The target is a TFIIS-type domain-containing protein from Pseudomonadota.

Target sequence: MKQTLSYWLDSVNVIRRVDEDWDRSMDSENWTDRAASQSIIGKPLFDFICDDVTRMYIATMLESVRVLPRTLFRPYRCDTPDFKRFMMMTVTPEDDGLVRVSHELLRTEPMAKKTSFKTVSPTEQSASAAFQSRMAILGTHFIRCSLCNRIRKVGQNDWQEADSVAVTSEAIRVVYGLCPRCMQ

Starting minibinder sequence: MKITKENAKEIFDRVYERLSGSKINPSIFVEVAKELKEEFKGDLNKDDKEEIIEEIFERLMKLFEEQKQ

In silico complex, binder last:
Amino acid sequence: MKQTLSYWLDSVNVIRRVDEDWDRSMDSENWTDRAASQSIIGKPLFDFICDDVTRMYIATMLESVRVLPRTLFRPYRCDTPDFKRFMMMTVTPEDDGLVRVSHELLRTEPMAKKTSFKTVSPTEQSASAAFQSRMAILGTHFIRCSLCNRIRKVGQNDWQEADSVAVTSEAIRVVYGLCPRCMQ
Amino acid sequence: MKITKENAKEIFDRVYERLSGSKINPSIFVEVAKELKEEFKGDLNKDDKEEIIEEIFERLMKLFEEQKQ
């Protein structure tokens, strides 16, 4: 029942309003964002999105809704180490000029294996050892789709569920991208 | 003239060329949409407009992904 979060954006994507039960929902487990309502109202939405793929996707989607007003529905995944979380994002232009974004948890499924991720940054590679470190990173990491959370080994085309790959309790090393299915 | 997927691609490419190969960002979509709004004044129904917008969105995301690689 309380698995939907909504926020309202002005024309420059500043958060103007959140759901009245926002703080209770943020404490309840389903969101990793720890921001209280007082700390986010008046701030740009994109201060709270660190993944550049997600930022690009969301920013473009918001502009699309403003250019051609309509409600958009976008299924996506927001997995935790223990659960696959199937989400629906709804983006709705409203008569007062705000755009409402809603995130709803549709269902969960347990992970076959506890699965966690660690983002690999190219800038973390030493300049003096960059080639060797880069080759090692490329050989041991995956590309994770920001929307469906499936992963692909670098150099391969096969996208698969992350819990079919996890072999240890150590985090899977990833960089973020979009799979072809989610680009459509 | 009606807007087609081919026309949308040409408009997108023209705007992208004006940006001189700049890093892909949402402003490219805004510029393409401005050019499309004049064409949207014609006899296109909402489903056709949506298909064109979705095509441009897909092209932008593909280019963004390619630039990351």

All structures and binding outcomes described here come from prediction, and none has been measured.

## Mutant 1: K46→Q and E65→M

For the binder substitutions K46→Q and E65→M, the predicted effect on binding is favorable. Both lie in helix 3 and give up hydrogen bonds to the target backbone, at P69 and L178 respectively. Q46 only grazes the target, whereas M65 retains target G177 and M183 and also reaches V53. The added nonpolar contact may outweigh the lost bonds. This mutant becomes the baseline.

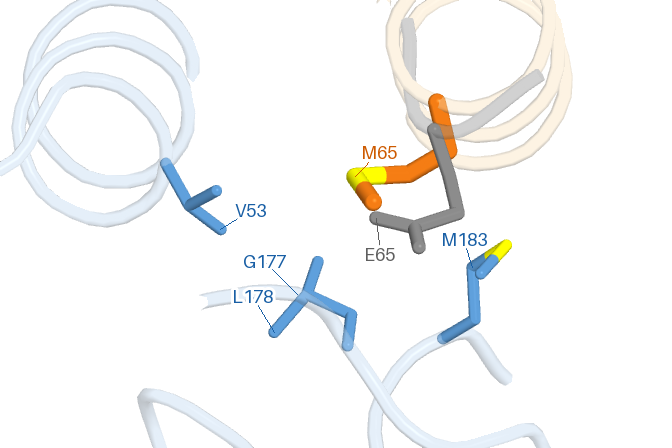
E65→M beside target V53, G177, L178 and M183, with the old side chain gray, the new one orange and target residues blue. Only one of the repeated predictions is pictured each time, with dashes for its possible hydrogen bonds; the description keeps to bonds found in a majority of the models.

## Mutant 2: P26→I and K68→R

Following P26→I and K68→R, the target is predicted to be bound better than by the baseline. In binder helix 2, I26 keeps target A59 and exchanges M56 for T60 and E63. The binder's loop residue R68 preserves the salt bridge to target D52 and adds a hydrogen bond to the Y176 backbone, as arginine's branched, donor-rich tip allows. Either change could account for the gain, and both are carried forward.

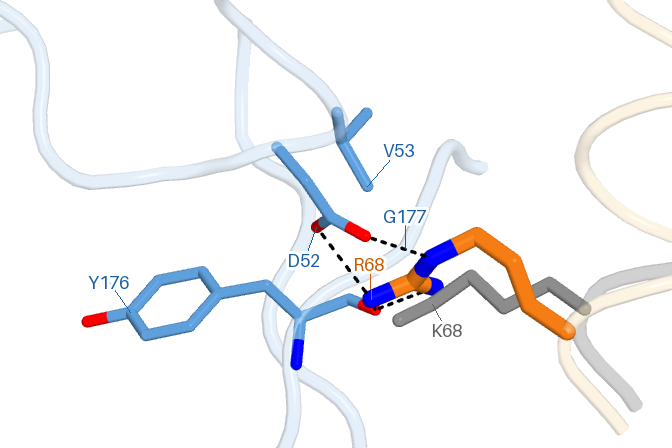
K68→R with target D52, V53, Y176 and G177.

## Mutant 3: F57→M and L60→N

The mutant carrying F57→M and L60→N shows greatly reduced binding in the prediction. In binder helix 3, M57 gains target S64 but loses the aromatic partner Y57. N60 hydrogen-bonds to target T60 where leucine rested against it, and binder I26 loses that threonine. A polar bond seems poor compensation for hydrophobic packing here, and the baseline is kept.

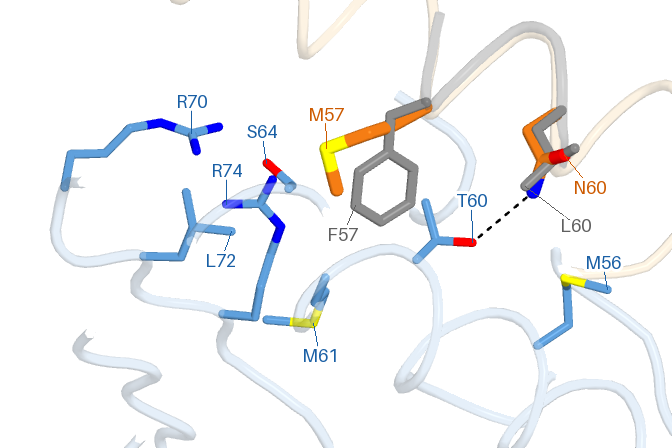
F57→M and L60→N among target residues including M56, T60, M61 and S64.

## Mutant 4: S27→G, I53→F and K62→Q

Incorporating S27→G, I53→F and K62→Q is expected to boost affinity. Binder position 27 has no stable target contact in either form, and position 62 stays against target M183. The clearest change is in helix 3, where F53 spans target V67, L68 and R70, while isoleucine reached only L68. Binder K34 and L60 also gain target V67 and M56, respectively. The larger ring plausibly helps, although it is not tested alone. All three substitutions enter the baseline.

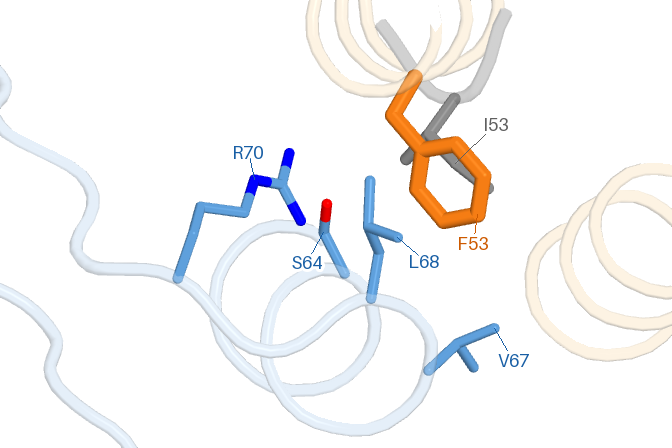
I53→F with target S64, V67, L68 and R70.

## Mutant 5: E54→D, F57→M and F64→W

After E54→D, F57→M and F64→W, all in helix 3, computed affinity falls far below that of the baseline. The shorter D54 keeps its salt bridge to target R70 but loses R74. M57 merely brushes target T60, whereas phenylalanine lay against Y57, T60 and M61. W64 meets the same residues as F64. The losses at binder positions 54 and 57 offer the readiest explanation, and nothing is retained.

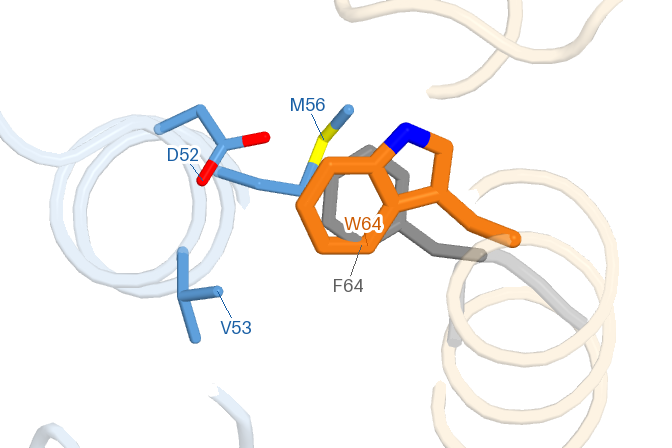
F64→W with target D52, V53 and M56.

## Mutant 6: A33→L and F64→W

There is reason to expect that A33→L with F64→W makes binding weaker. In helix 2, L33 adds target S64 to its contact with V67, but binder F29 loses S64 and binder K37 loses V67, suggesting that leucine crowds its neighbors. W64 again finds no partner beyond target D52, V53 and M56 for its extra bulk. The baseline stands.

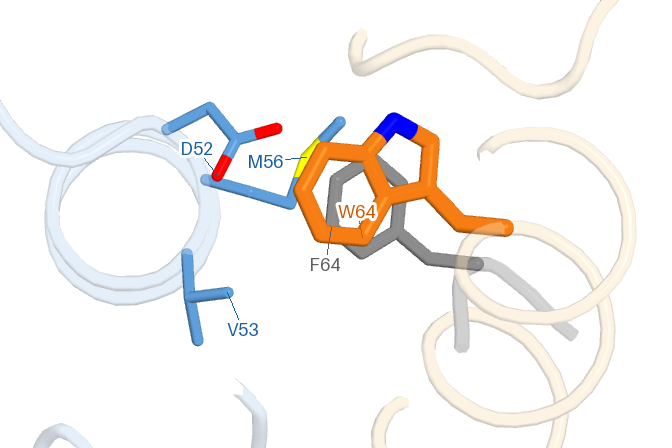
Target D52, V53 and M56 around F64→W.

## Mutant 7: I26→V and E54→F

For I26→V with E54→F, the predicted verdict is strongly unfavorable. The smaller V26 touches target A59 but no longer T60 or E63. F54 leans against target R74, yet an uncharged ring cannot replace glutamate's salt bridges to R70 and R74. Lost reach and lost charge pairing may both contribute, and neither substitution is kept.

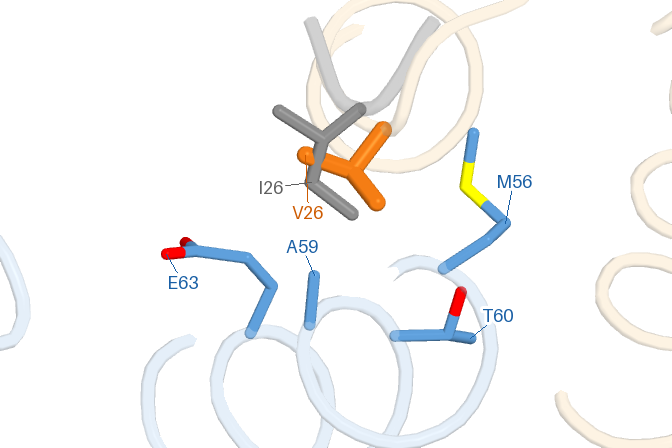
I26→V with target M56, A59, T60 and E63.

## Mutant 8: L60→E and R68→L

Following L60→E and R68→L, the target is expected to be bound far more weakly than by the baseline. The mutant cannot be placed reliably on the target, so only the old contacts guide interpretation. Glutamate would bring a charge to where binder L60 meets target M56 and T60, and leucine cannot reproduce arginine's polar bonds to target D52 and Y176. The pair is discarded.

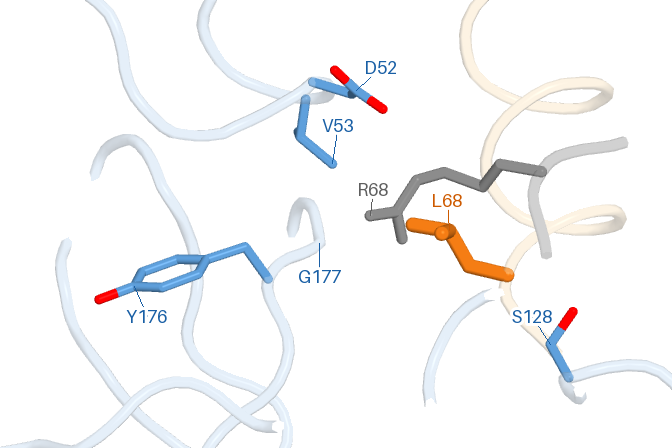
R68→L with target residues including D52, V53 and Y176.

## Mutant 9: A33→L, E54→D and F64→W

The mutant combining A33→L, E54→D and F64→W shows reduced modelled binding and is not adopted. L33 and W64 have the same partners as in mutant 6, and D54 again loses target R74. Binder F57 also loses target M61, and binder L60 parts from M56 and T60. The decline is milder than in mutant 5, which has F57→M instead of A33→L, consistent with a substantial role for the binder's F57 ring.

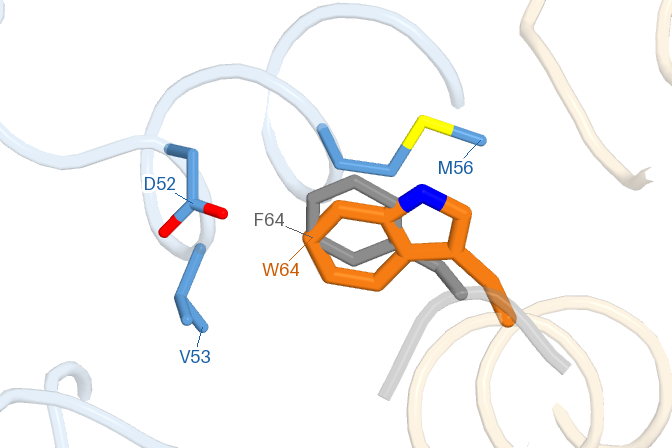
F64→W alongside target D52, V53 and M56.

## Mutant 10: S22→A and E50→Y

Incorporating S22→A and E50→Y is predicted to leave affinity about the same. Binder loop position 22 makes no lasting target contact with either side chain. In helix 3, Y50 keeps target R70 and adds L68, but binder K49 loses L68, so one contact may simply replace another. The baseline is unchanged.

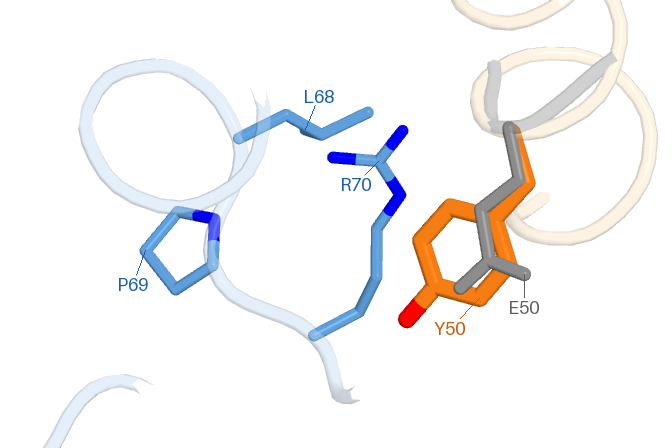
E50→Y with target L68, P69 and R70.

## Mutant 11: I26→K and F53→M

With I26→K and F53→M, predicted affinity decreases sharply relative to the baseline. K26 forms a salt bridge to target E63 but abandons A59 and T60. M53 holds target V67 and L68 without reaching R70. The new charge pair apparently cannot make up for the surface that isoleucine and phenylalanine covered, and both substitutions are dropped.

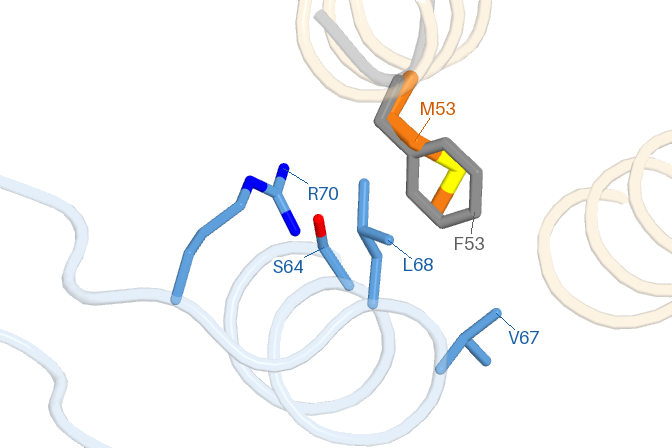
F53→M with target S64, V67, L68 and R70.

## Mutant 12: E54→R and F64→V

Together, E54→R and F64→V are expected to make binding much weaker. R54 loses the salt bridges to target R70 and R74 and lies against Q184 instead, plausibly repelled by the like charges. The small V64 retains target M56 but leaves D52 and V53. Binder F53 also shifts off target V67 and L68, suggesting a wider disturbance. The baseline is retained.

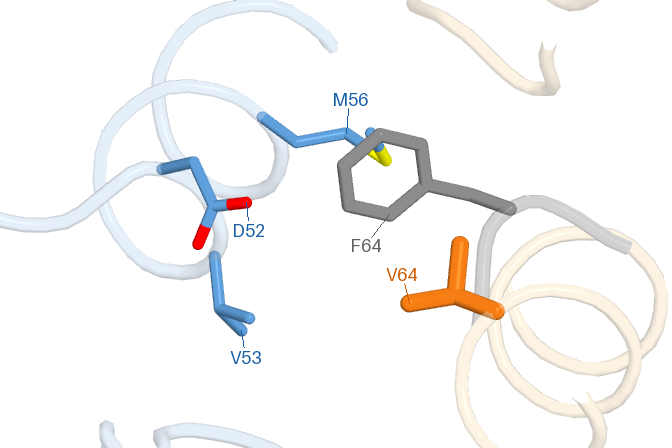
F64→V with target D52, V53 and M56.

## Mutant 13: V30→T and E54→N

For V30→T with E54→N, the computed verdict is unfavorable. In helix 2, T30 stays against target E63 and adds a hydrogen bond to it. The neutral N54 forms no salt bridge and only skims target R74. Binder E50 now pairs with target R70, but this does not appear to replace an acid that engages both arginines. Neither substitution goes forward.

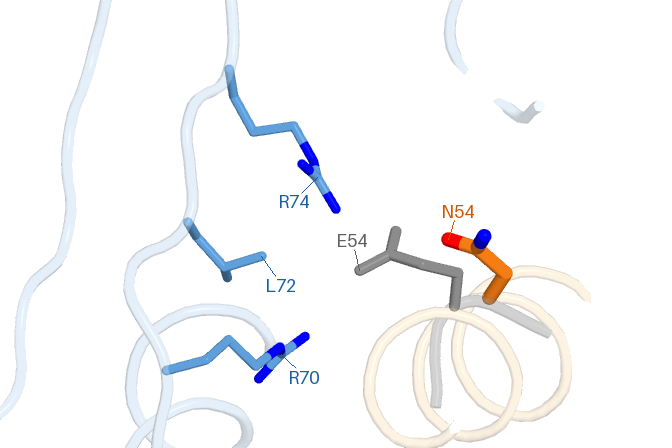
E54→N with target R70, L72 and R74.

## Mutant 14: A33→G and M65→P

Following A33→G and M65→P, the target is predicted to be held far less well than by the baseline, which remains in place. No dependable bound arrangement emerges. Glycine removes the methyl group that met target V67, and proline replaces the long side chain that covered target V53, G177 and M183. Both residues also tend to destabilize helices, so the binder's fold may suffer.

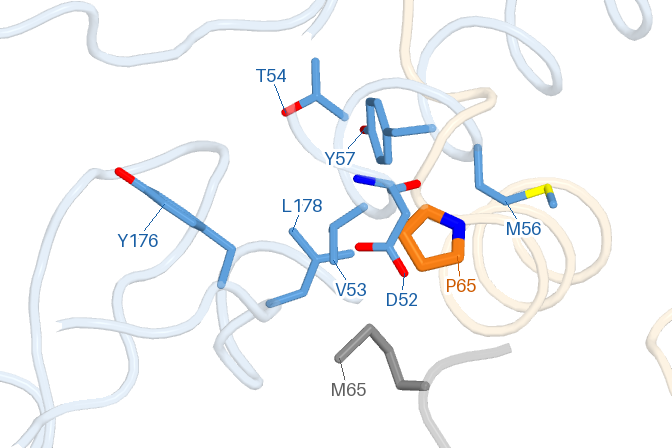
M65→P, with the mutant overlaid on the baseline's pose, near target residues including V53, Y57, Y176 and L178.

## Mutant 15: N25→Q and F29→Y

The mutant with N25→Q and F29→Y shows much poorer predicted binding and is set aside. Binder loop position 25 has only a glancing contact with target M56, before and after. In helix 2, Y29 keeps target T60, E63 and S64 and adds a hydrogen bond to S64, while binder M65 loses target M183. These contacts do not explain so large a decline.

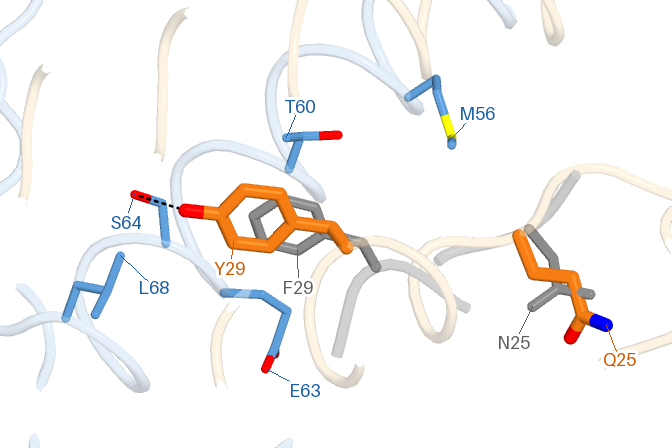
F29→Y and N25→Q with target M56, T60, E63, S64 and L68.

## Mutant 16: E50→Y, F57→M and E58→K

Incorporating E50→Y, F57→M and E58→K is expected to reduce affinity greatly. Y50 has the same partners as in the neutral mutant 10, and K58, like the glutamate before it, rests on target Q184. M57 retains only a faint contact with target T60, while binder I26 moves from target T60 and E63 to F46, R55 and M56. A similar shift in mutant 5 suggests that the F57 ring helps seat the binder. The baseline is kept.

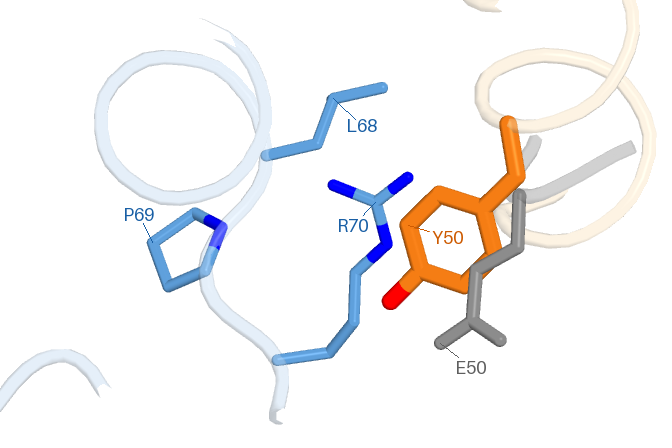
E50→Y beside target L68, P69 and R70.

## What the target favors

The best design is mutant 4, which carries P26→I, S27→G, K46→Q, I53→F, K62→Q, E65→M and K68→R. It is predicted to bind far better than the starting design, through a confidently modelled interface.

Final sequence: MKITKENAKEIFDRVYERLSGSKINIGIFVEVAKELKEEFKGDLNQDDKEEIFEEIFERLMQLFMEQRQ

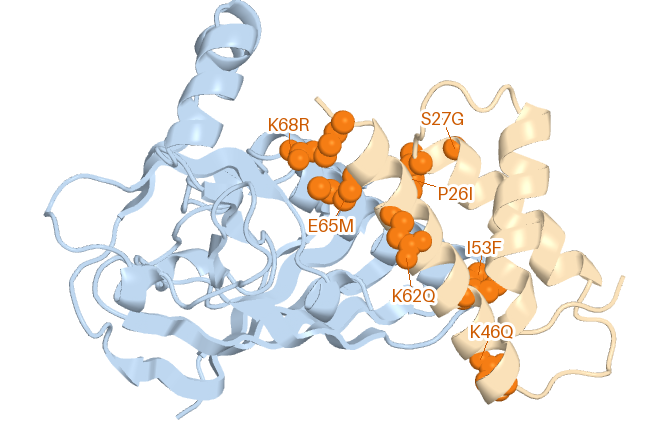
The whole final complex, with the target pale blue, the binder pale orange and side chains that differ from the start as orange spheres.

The predictions favor a hydrophobic face, built from binder helices 2 and 3, laid along the target from V53 to L68. Its center is binder F57, against target Y57, T60 and M61, supported by the binder's aromatic F29 and nonpolar I26, L60 and M61. At one end, binder F53 and the small A33 cover target V67. At the other, binder F64 and M65 meet target V53. Charge pairs flank this face: binder E54 has the length and charge to engage target R70 and R74, and binder R68 links target D52 with the Y176 backbone.

Because the substitutions come in groups, preferences at single positions remain inferences. On the binder, the predictions argue against methionine at 53 or 57, a shorter, neutral or positive residue at 54, a polar residue at 60, a smaller or charged one at 26, and a nonpolar one at 68. They also favor keeping the size of A33 and F64, leaving F29 without a hydroxyl, and avoiding glycine or proline at helical positions that touch the target.